Editing a minibinder against a Vibrio CopG family transcriptional regulator

The target, a CopG family regulator from Vibrio or possibly one domain of it, has this sequence: MNTITMTDEQSKKLEELVSISGHNNPLDLINEALTLYEFKVAEEKEGRFLASIDKESKQYFRVSLSRDAK

The starting binder has 75 residues: SNAGEMKLDLTQEDFEKILRVIEFLKEIVASLEEIQRQGKSTPHIERALRYSRTFLEALQMMAEAYREVEAAKNQ

The predicted pose of the binder on its target:
């Protein structure tokens, strides 16, 4: 276990994100992001992709692994 | 340092999670940047990109700070 210290500026930015997400602390936000990432990876192994879909227009964009170009 | 500093107790498991989320955020940022390059940007794409970059930067700083503490323990 390591105790780290974040600067005042970074702490404010991180706290803003934690608040916007509806979480109470940074580790909860990190765990939610990791869960979503693991889901994305698992789906891609099955030949599926995460996408953002506009409900009314049916337009979408795919969250791609551009860095993970196969 | 001043009273606005944040202290976080991170396990090695927490550090490994942070590294994985960093990789995920890099993918998200790259995808959003590509959408902008294609001329398809919207206000919500801009907000998502701003949030993703901020989160990525914060996590990179957390990971670097963790490594510095680890290195100090091994001195």
């Amino acid at each position: 276990m390591n105790t780290i210290t974040m600067t005042d500026e970074q702490s404010k930015k991180l706290e803003e994100l934690v608040s916007i997400s509806g979480h109470n602390n940074p580790l909860d936000l990190i765990n939610e992001a990791l869960t979503l990432y693991e889901f994305k990876v698992a789906e891609e192994k099955e030949g599926r992709f995460l996408a953002s879909i506009d409900k009314e227009s049916k337009q979408y964009f795919r969250v791609s692994l551009s860095r993970d170009a196969k | 340092s001043n009273a606005g500093e944040m202290k976080l107790d991170l396990t090695q498991e927490d550090f490994e999670k942070i590294l994985r989320v960093i990789e995920f955020l890099k993918e998200i940022v790259a995808s959003l940047e590509e959408i902008q390059r294609q001329g398809k940007s919207t206000p919500h794409i801009e907000r998502a990109l701003r949030y993703s970059r901020t989160f990525l930067e914060a996590l990179q700083m957390m990971a670097e700070a963790y490594r510095e503490v680890e290195a100090a323990k091994n001195q």

A short binder strand pairs with the target's N-terminal strand, from Asn2 to Met6. Two binder helices lie against a largely hydrophobic helical surface that includes target Leu17, Ile30, Ala33, Leu34 and Tyr37, and also reach target Phe61 on another strand.

All structures and outcomes here are computed, and none has been confirmed by experiment. Each design is made from the reference, the best design so far, and compared with it. Edits always name binder residues.

1. What happens when the starting design takes Leu10→Tyr, Ile18→Leu and Phe24→Met? Leu10 rests on target Ile4, Ile18 on target Ile30, and Phe24 on target Leu36, Tyr37 and Lys40. The result is expected to be a far weaker binder. It has no reliable modelled placement, so its contacts cannot be read, but reshaping three hydrophobic side chains together may spoil the fit.

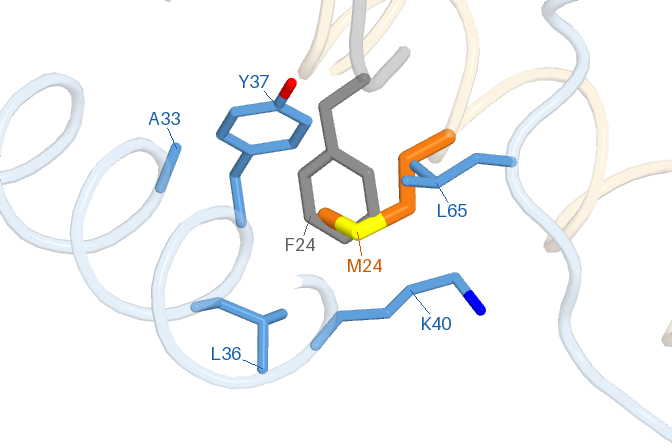
Phe24→Met is shown with the old side chain in gray, the new one in orange, and target Leu36, Tyr37 and Lys40 in blue. Only one of the repeated predictions is pictured each time, with dashes for its possible hydrogen bonds; the text goes by what most predictions agree on, which may be fewer bonds.

2. How do Lys17→Glu and Ser31→Thr fare? Lys17 hydrogen-bonds to target Asn31 and lies against Leu34, while Ser31 grazes target Val63. A weaker binder is expected. Glu17 keeps target Leu34 but loses the hydrogen bond, and Thr31 makes only glancing contacts. Binder Asp14 and Arg20 also lose their packing, suggesting that the first helix sits less snugly.

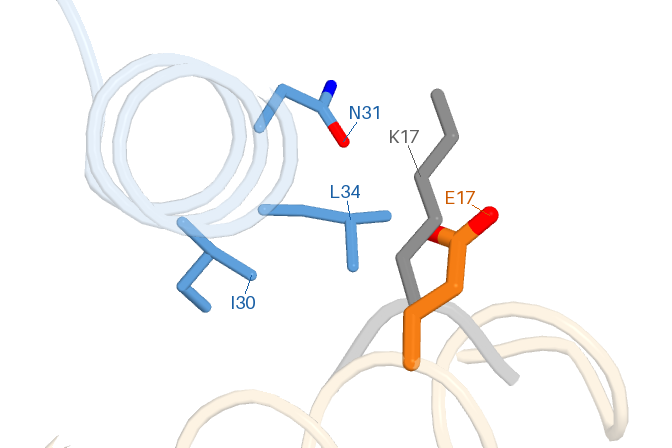
Lys17→Glu appears beside target Ile30, Asn31 and Leu34.

3. What follows from Gly4→Ala, Glu5→Asn and Glu70→Lys? Gly4 brushes target Asp8 and Ser11, Glu5 leans on target Thr5, and Glu70 hydrogen-bonds to target Asn2. Predicted binding is about the same, so the reference stays. Asn5 adds hydrogen bonds to the backbone of target Met6 and Asp8, while Ala4 has no lasting contact and Lys70 hardly reaches target Asn2. Gains and losses may cancel.

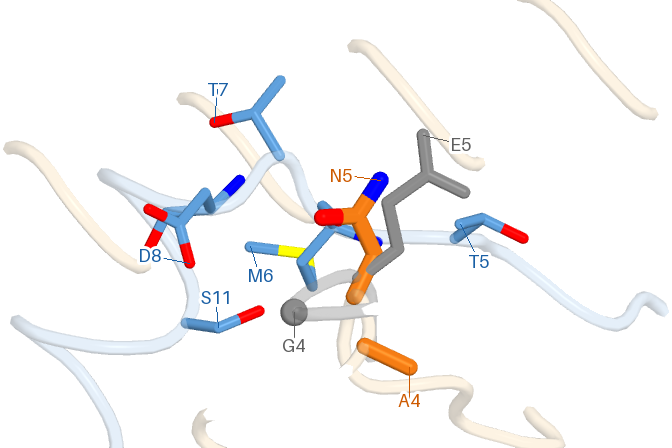
Glu5→Asn and Gly4→Ala are shown with target Thr5, Met6, Asp8 and Ser11.

4. What do Ser31→Tyr and Lys73→Thr do? Ser31 only skims target Val63, whereas Lys73 hydrogen-bonds to target Asn2 and the backbone of Met1. This design is expected to be a weaker binder. Tyr31 lies against target Arg62 and Val63 and bonds to the Arg62 backbone, but Thr73 and binder Glu70 lose their hold on the target's N-terminus. That loss may outweigh the tyrosine's new contacts.

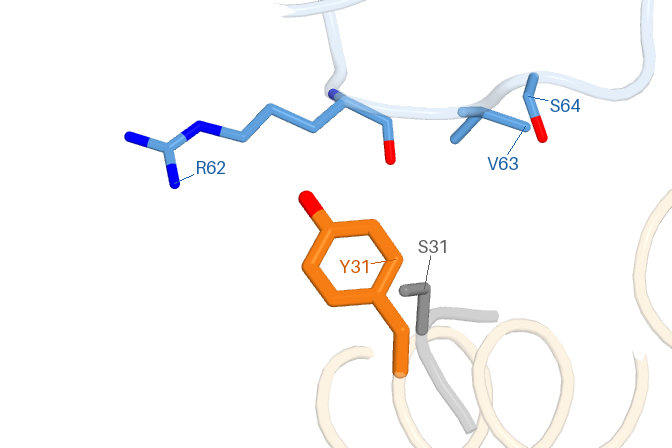
Ser31→Tyr is drawn with target Arg62, Val63 and Ser64.

5. How does the interface respond to Leu8→Lys and Glu27→Tyr? Leu8 meets target Ile4 through both backbone and side chain, and Glu27 forms a salt bridge with target Lys40 and touches Leu65. The prediction is a much weaker binder, with no dependable bound arrangement. A charge in the hydrophobic packing of the paired strands is a plausible cause, though the bulky tyrosine could contribute.

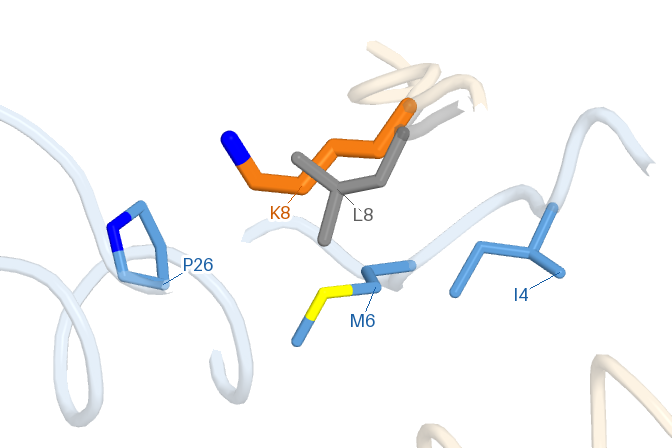
Leu8→Lys is shown near target Ile4, Met6 and Pro26.

6. What comes of Leu10→Ile, Phe24→Leu and Tyr51→Trp? Leu10 touches target Ile4, Phe24 spans target Leu36, Tyr37 and Lys40, and Tyr51 covers target Leu17 and Ile20. Together the edits are expected to give a weaker binder. Ile10 preserves the strand pairing and adds target Leu27, but Leu24 keeps only target Tyr37 and Trp51 scarcely meets target Ile20. Thinner packing at the two aromatic positions is the likely cost.

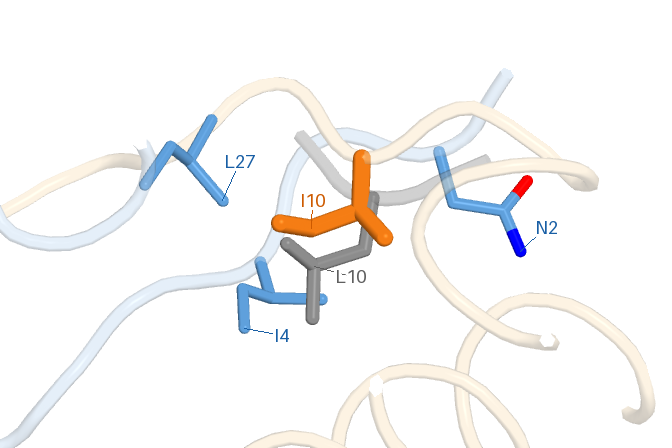
Leu10→Ile appears with target Asn2, Ile4 and Leu27.

7. What is the effect of Glu5→Asp and Tyr66→Arg? The original side chains rest on target Thr5 and Asn2, respectively. Binding is predicted to weaken. The shorter Asp5 leaves target Thr5, and although Arg66 stays on target Asn2, binder Asp14 and Glu70 lose packing contacts. These scattered losses may add up.

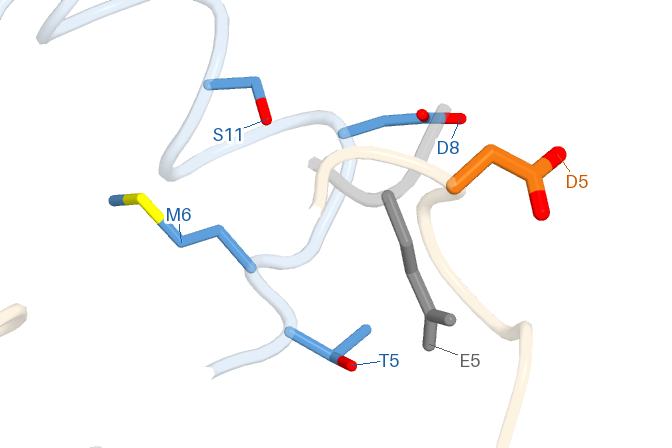
Glu5→Asp is shown beside target Thr5, Met6, Asp8 and Ser11.

8. Where do Arg20→Val and Phe24→Met lead? Arg20 lies on target Leu34, a helical turn from where Phe24 meets target Leu36, Tyr37 and Lys40. The pair is expected to make a weaker binder. Val20 touches target Leu34 and Tyr37, while Met24 touches target Ala33 and Tyr37 but gives up Leu36 and Lys40. A flexible methionine probably covers this patch less well than a broad ring, though its effect is not isolated.

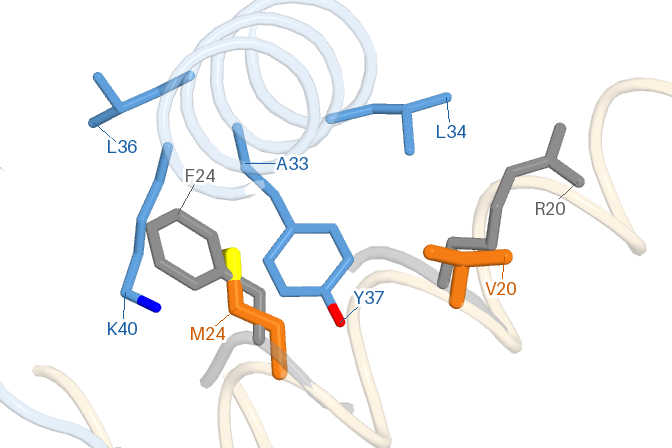
Phe24→Met and Arg20→Val are drawn with target Ala33, Leu34, Leu36, Tyr37 and Lys40.

9. How do Asn2→Lys, Ile35→Leu and Leu59→Ala play out? Binder Asn2 has no stable contact, Ile35 touches target Phe61, and Leu59 touches target Ile30. The expectation is a weaker binder. None of the new residues holds a steady contact with the target. Alanine is probably too short to reach, and leucine's different branching may draw it away from target Phe61.

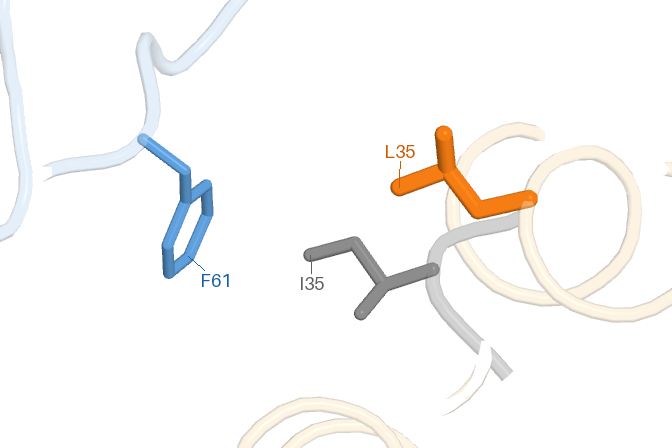
Ile35→Leu is shown with target Phe61.

10. What if the edits are Asp14→Asn, Ser31→Thr and Tyr66→His? Asp14 sits against target Leu27, Ser31 brushes target Val63, and Tyr66 lies on target Asn2. This design is expected to be a far weaker binder. It cannot be placed on the target with confidence, so contacts do not explain why such modest substitutions cost so much.

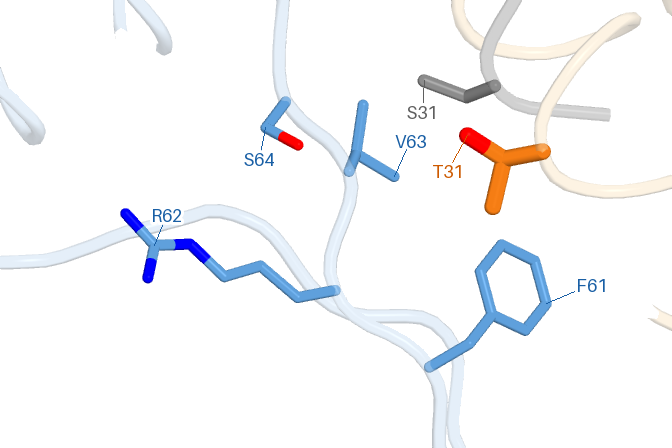
Ser31→Thr appears alongside target Phe61, Arg62, Val63 and Ser64.

11. What happens with Ser31→Thr, Thr54→Ala and Tyr66→Gln? Ser31 grazes target Val63, Thr54 contacts target Lys13 and Leu17, and Tyr66 contacts target Asn2. A weaker binder is predicted, and it shifts on the target. Thr31 now meets target Phe61, Ala54 meets target Leu17, Ile20 and Ser21, and Gln66 hydrogen-bonds to target Asn2. Binder Met6 and Leu10 lose some contacts, so the shift may come at the strand's expense.

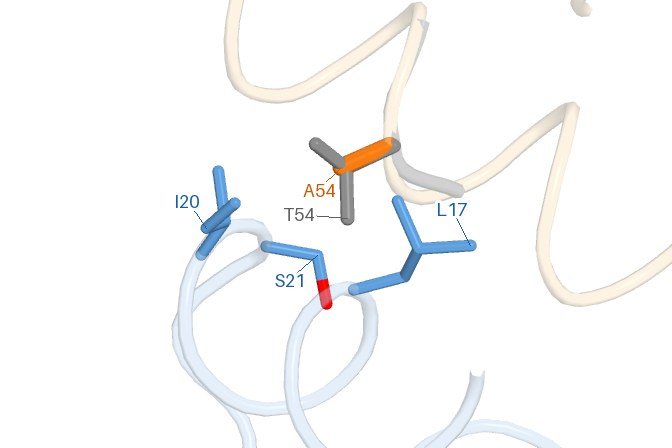
Thr54→Ala is shown with target Leu17, Ile20 and Ser21, with the old binder laid onto the new pose.

12. What does Ala65→Lys do alone? The alanine, on the binder's second helix, touches target Ile4. The design is expected to be a stronger binder and becomes the reference. Lys65 keeps that contact, reaches target Thr5 and hydrogen-bonds to its backbone, while binder Met61 gains target Met6. Lysine seems to suit this strand because its hydrocarbon stem can pack while its amine reaches a backbone carbonyl.

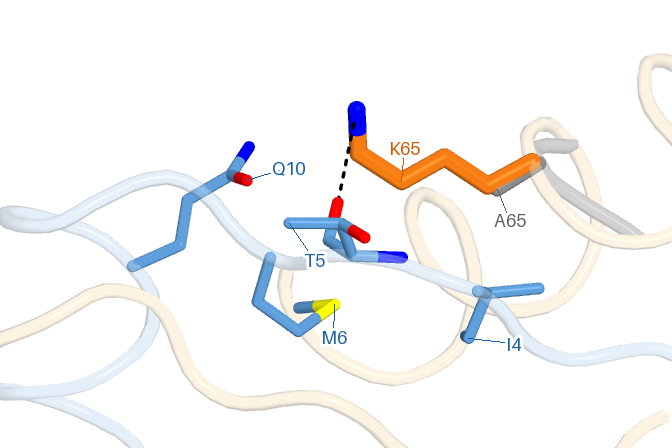
Ala65→Lys is drawn beside target Ile4, Thr5, Met6 and Gln10.

13. With Lys65 in place, how do Glu5→Trp, Lys17→Phe and Glu27→Asp fare? Glu5 touches target Thr5, Lys17 hydrogen-bonds to target Asn31, and Glu27 pairs with target Lys40. A much weaker binder is expected, and no trustworthy pose emerges. Phenylalanine cannot supply the hydrogen bond to target Asn31, which may matter, but any of the three edits could be responsible.

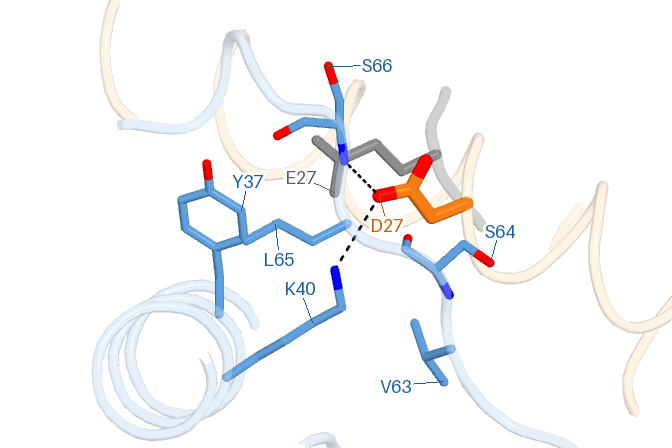
Glu27→Asp is shown among target Tyr37, Lys40, Val63 and Leu65.

14. What results from Tyr66→Trp and Glu70→Asp? In the reference, both original residues hydrogen-bond to target Asn2, and Tyr66 also rests against it. The binder is expected to be neither stronger nor weaker, and the edits are not kept. Trp66 and Asp70 reproduce those contacts, which suggests that similar chemistry serves about equally well here.

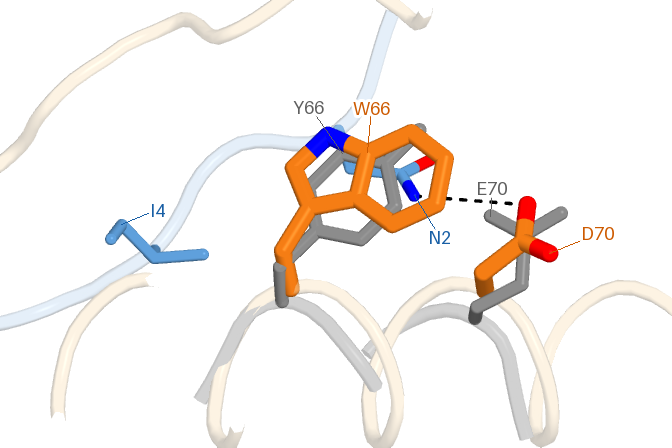
Tyr66→Trp and Glu70→Asp appear with target Asn2 and Ile4.

15. How does Val69→Ala affect the design? The valine lies against target Asn2. Expected binding is essentially unchanged, and the reference keeps valine. Ala69 still touches target Asn2, although binder Tyr66 loses its hydrogen bond there. Valine's extra methyl groups apparently add little at this edge of the interface.

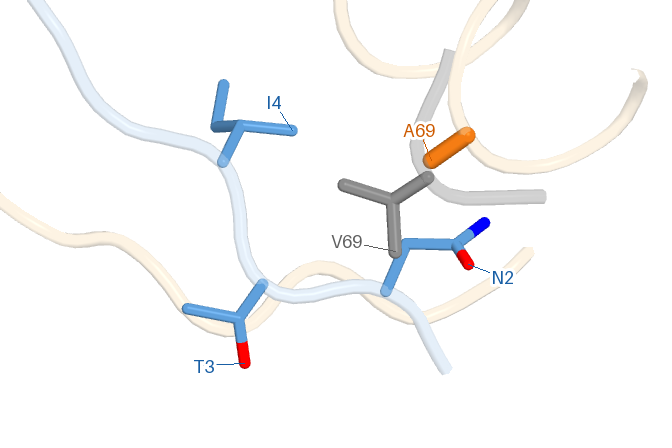
Val69→Ala is shown near target Asn2, Thr3 and Ile4.

16. What about Val21→Glu with Val69→Tyr? Val21 sits on target Ala33 and Leu34, and Val69 on target Asn2. This combination is expected to be a far weaker binder. Tyr69 keeps its contact, but Glu21 retains only target Ala33. Binder Phe24 loses target Leu36 and Lys40, and binder Glu27 switches its salt bridge from target Lys40 to Arg67. A longer, charged residue at position 21 probably unsettles the first helix.

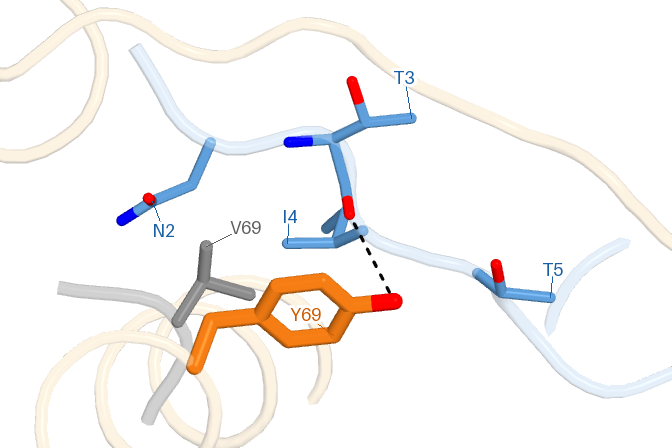
Val69→Tyr is drawn with target Asn2, Thr3, Ile4 and Thr5.

17. What comes of Arg20→Lys and Glu27→Ser? Arg20 rests on target Leu34, while Glu27 pairs with target Lys40 and touches Leu65. A stronger binder is expected, and both edits enter the reference. Lys20 contacts target Leu34 and Tyr37, and Ser27 gives up the salt bridge for faint contacts. Binder Ile28 now meets target Val63, and binder Ser31 gains hydrogen bonds to target Ser64 and the Arg62 backbone. The small serine may let this target segment settle closer, though the credit could be shared.

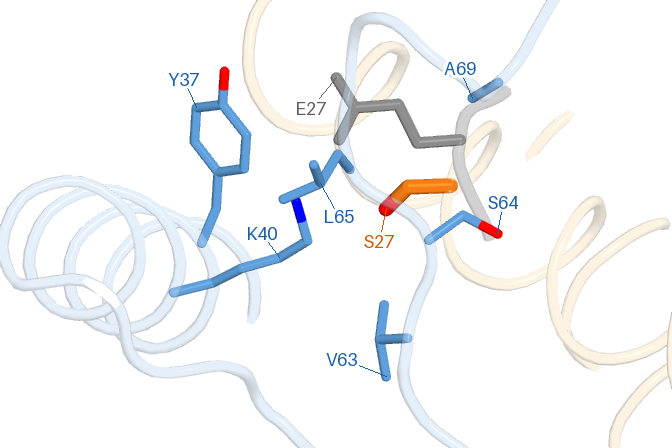
Glu27→Ser is shown with target Lys40, Val63, Ser64, Leu65 and Ala69.

18. What does Val21→Met do to this reference? The valine contacts target Ala33 and Leu34. The edit is expected to make a far weaker binder. Met21 touches the same pair, but binder Lys20 loses target Tyr37, and binder Phe24 trades target Leu36 for Leu34. Methionine is hydrophobic too, so the likely problem is that a longer side chain displaces its neighbors.

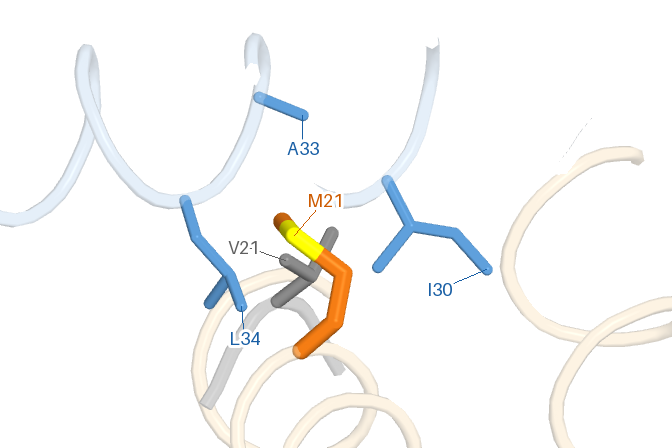
Val21→Met appears beside target Ile30, Ala33 and Leu34.

19. How do Lys40→Arg, Ala58→Leu and Tyr66→Phe fare? Binder Lys40, in a loop, has no lasting contact, Ala58 only grazes target Met6 and Leu14, and Tyr66 engages target Asn2. The design is expected to be a stronger binder and takes over as the reference. Arg40 hydrogen-bonds to the backbone of target Tyr60, Leu58 fits against target Gln10, Lys13 and Leu14, and Phe66 preserves the tyrosine's contacts. The added packing and hydrogen bond plausibly both help, but neither is tested alone.

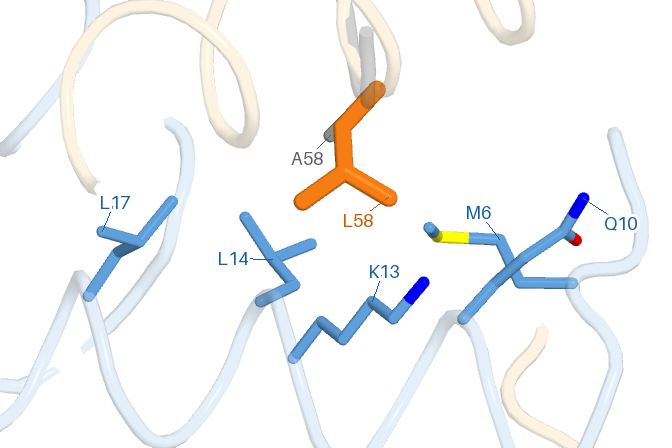
Ala58→Leu is shown among target Met6, Gln10, Lys13, Leu14 and Leu17.

Design 19 is the best overall and is expected to be a far stronger binder than the start, with a confidently modelled interface. It carries Arg20→Lys, Glu27→Ser, Lys40→Arg, Ala58→Leu, Ala65→Lys and Tyr66→Phe.

Its sequence is: SNAGEMKLDLTQEDFEKILKVIEFLKSIVASLEEIQRQGRSTPHIERALRYSRTFLELLQMMAEKFREVEAAKNQ

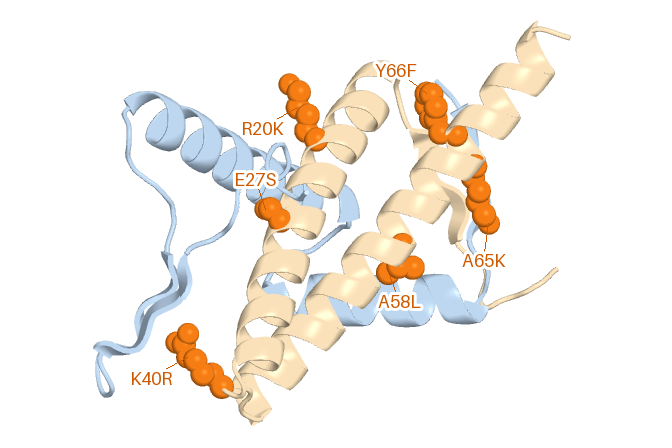
The whole final complex shows the target in pale blue, the binder in pale orange, and the side chains that differ from the start as orange spheres.

Against this target, the predictions favor a binder that pairs with the N-terminal strand through hydrophobic residues, here binder Met6, Leu8 and Leu10. On the binder's first helix they favor a compact valine at 21 and an aromatic ring at 24, with Lys17 bonding to target Asn31. Binder Ile18, Tyr51, Phe55, Leu58 and Leu59 supply hydrophobic cover for the target's helices, and binder Leu32 and Ile35 do the same for target Phe61.

Around this core, the predictions favor polar side chains that reach the target's backbone: binder Lys65, the only gain traced to a single edit, and probably Arg40 and Ser31. Serine at 27 with lysine at 20 is preferred despite the lost salt bridge. Binder position 66 accepts several large aromatic residues, while 69 and 70 allow some variation.

The clearest thing to avoid is a longer side chain at binder position 21. Combined edits also argue, less directly, against a charge at 8, losing the ring at 24, enlarging Ser31, replacing Lys17, or shortening Leu59 or Lys73.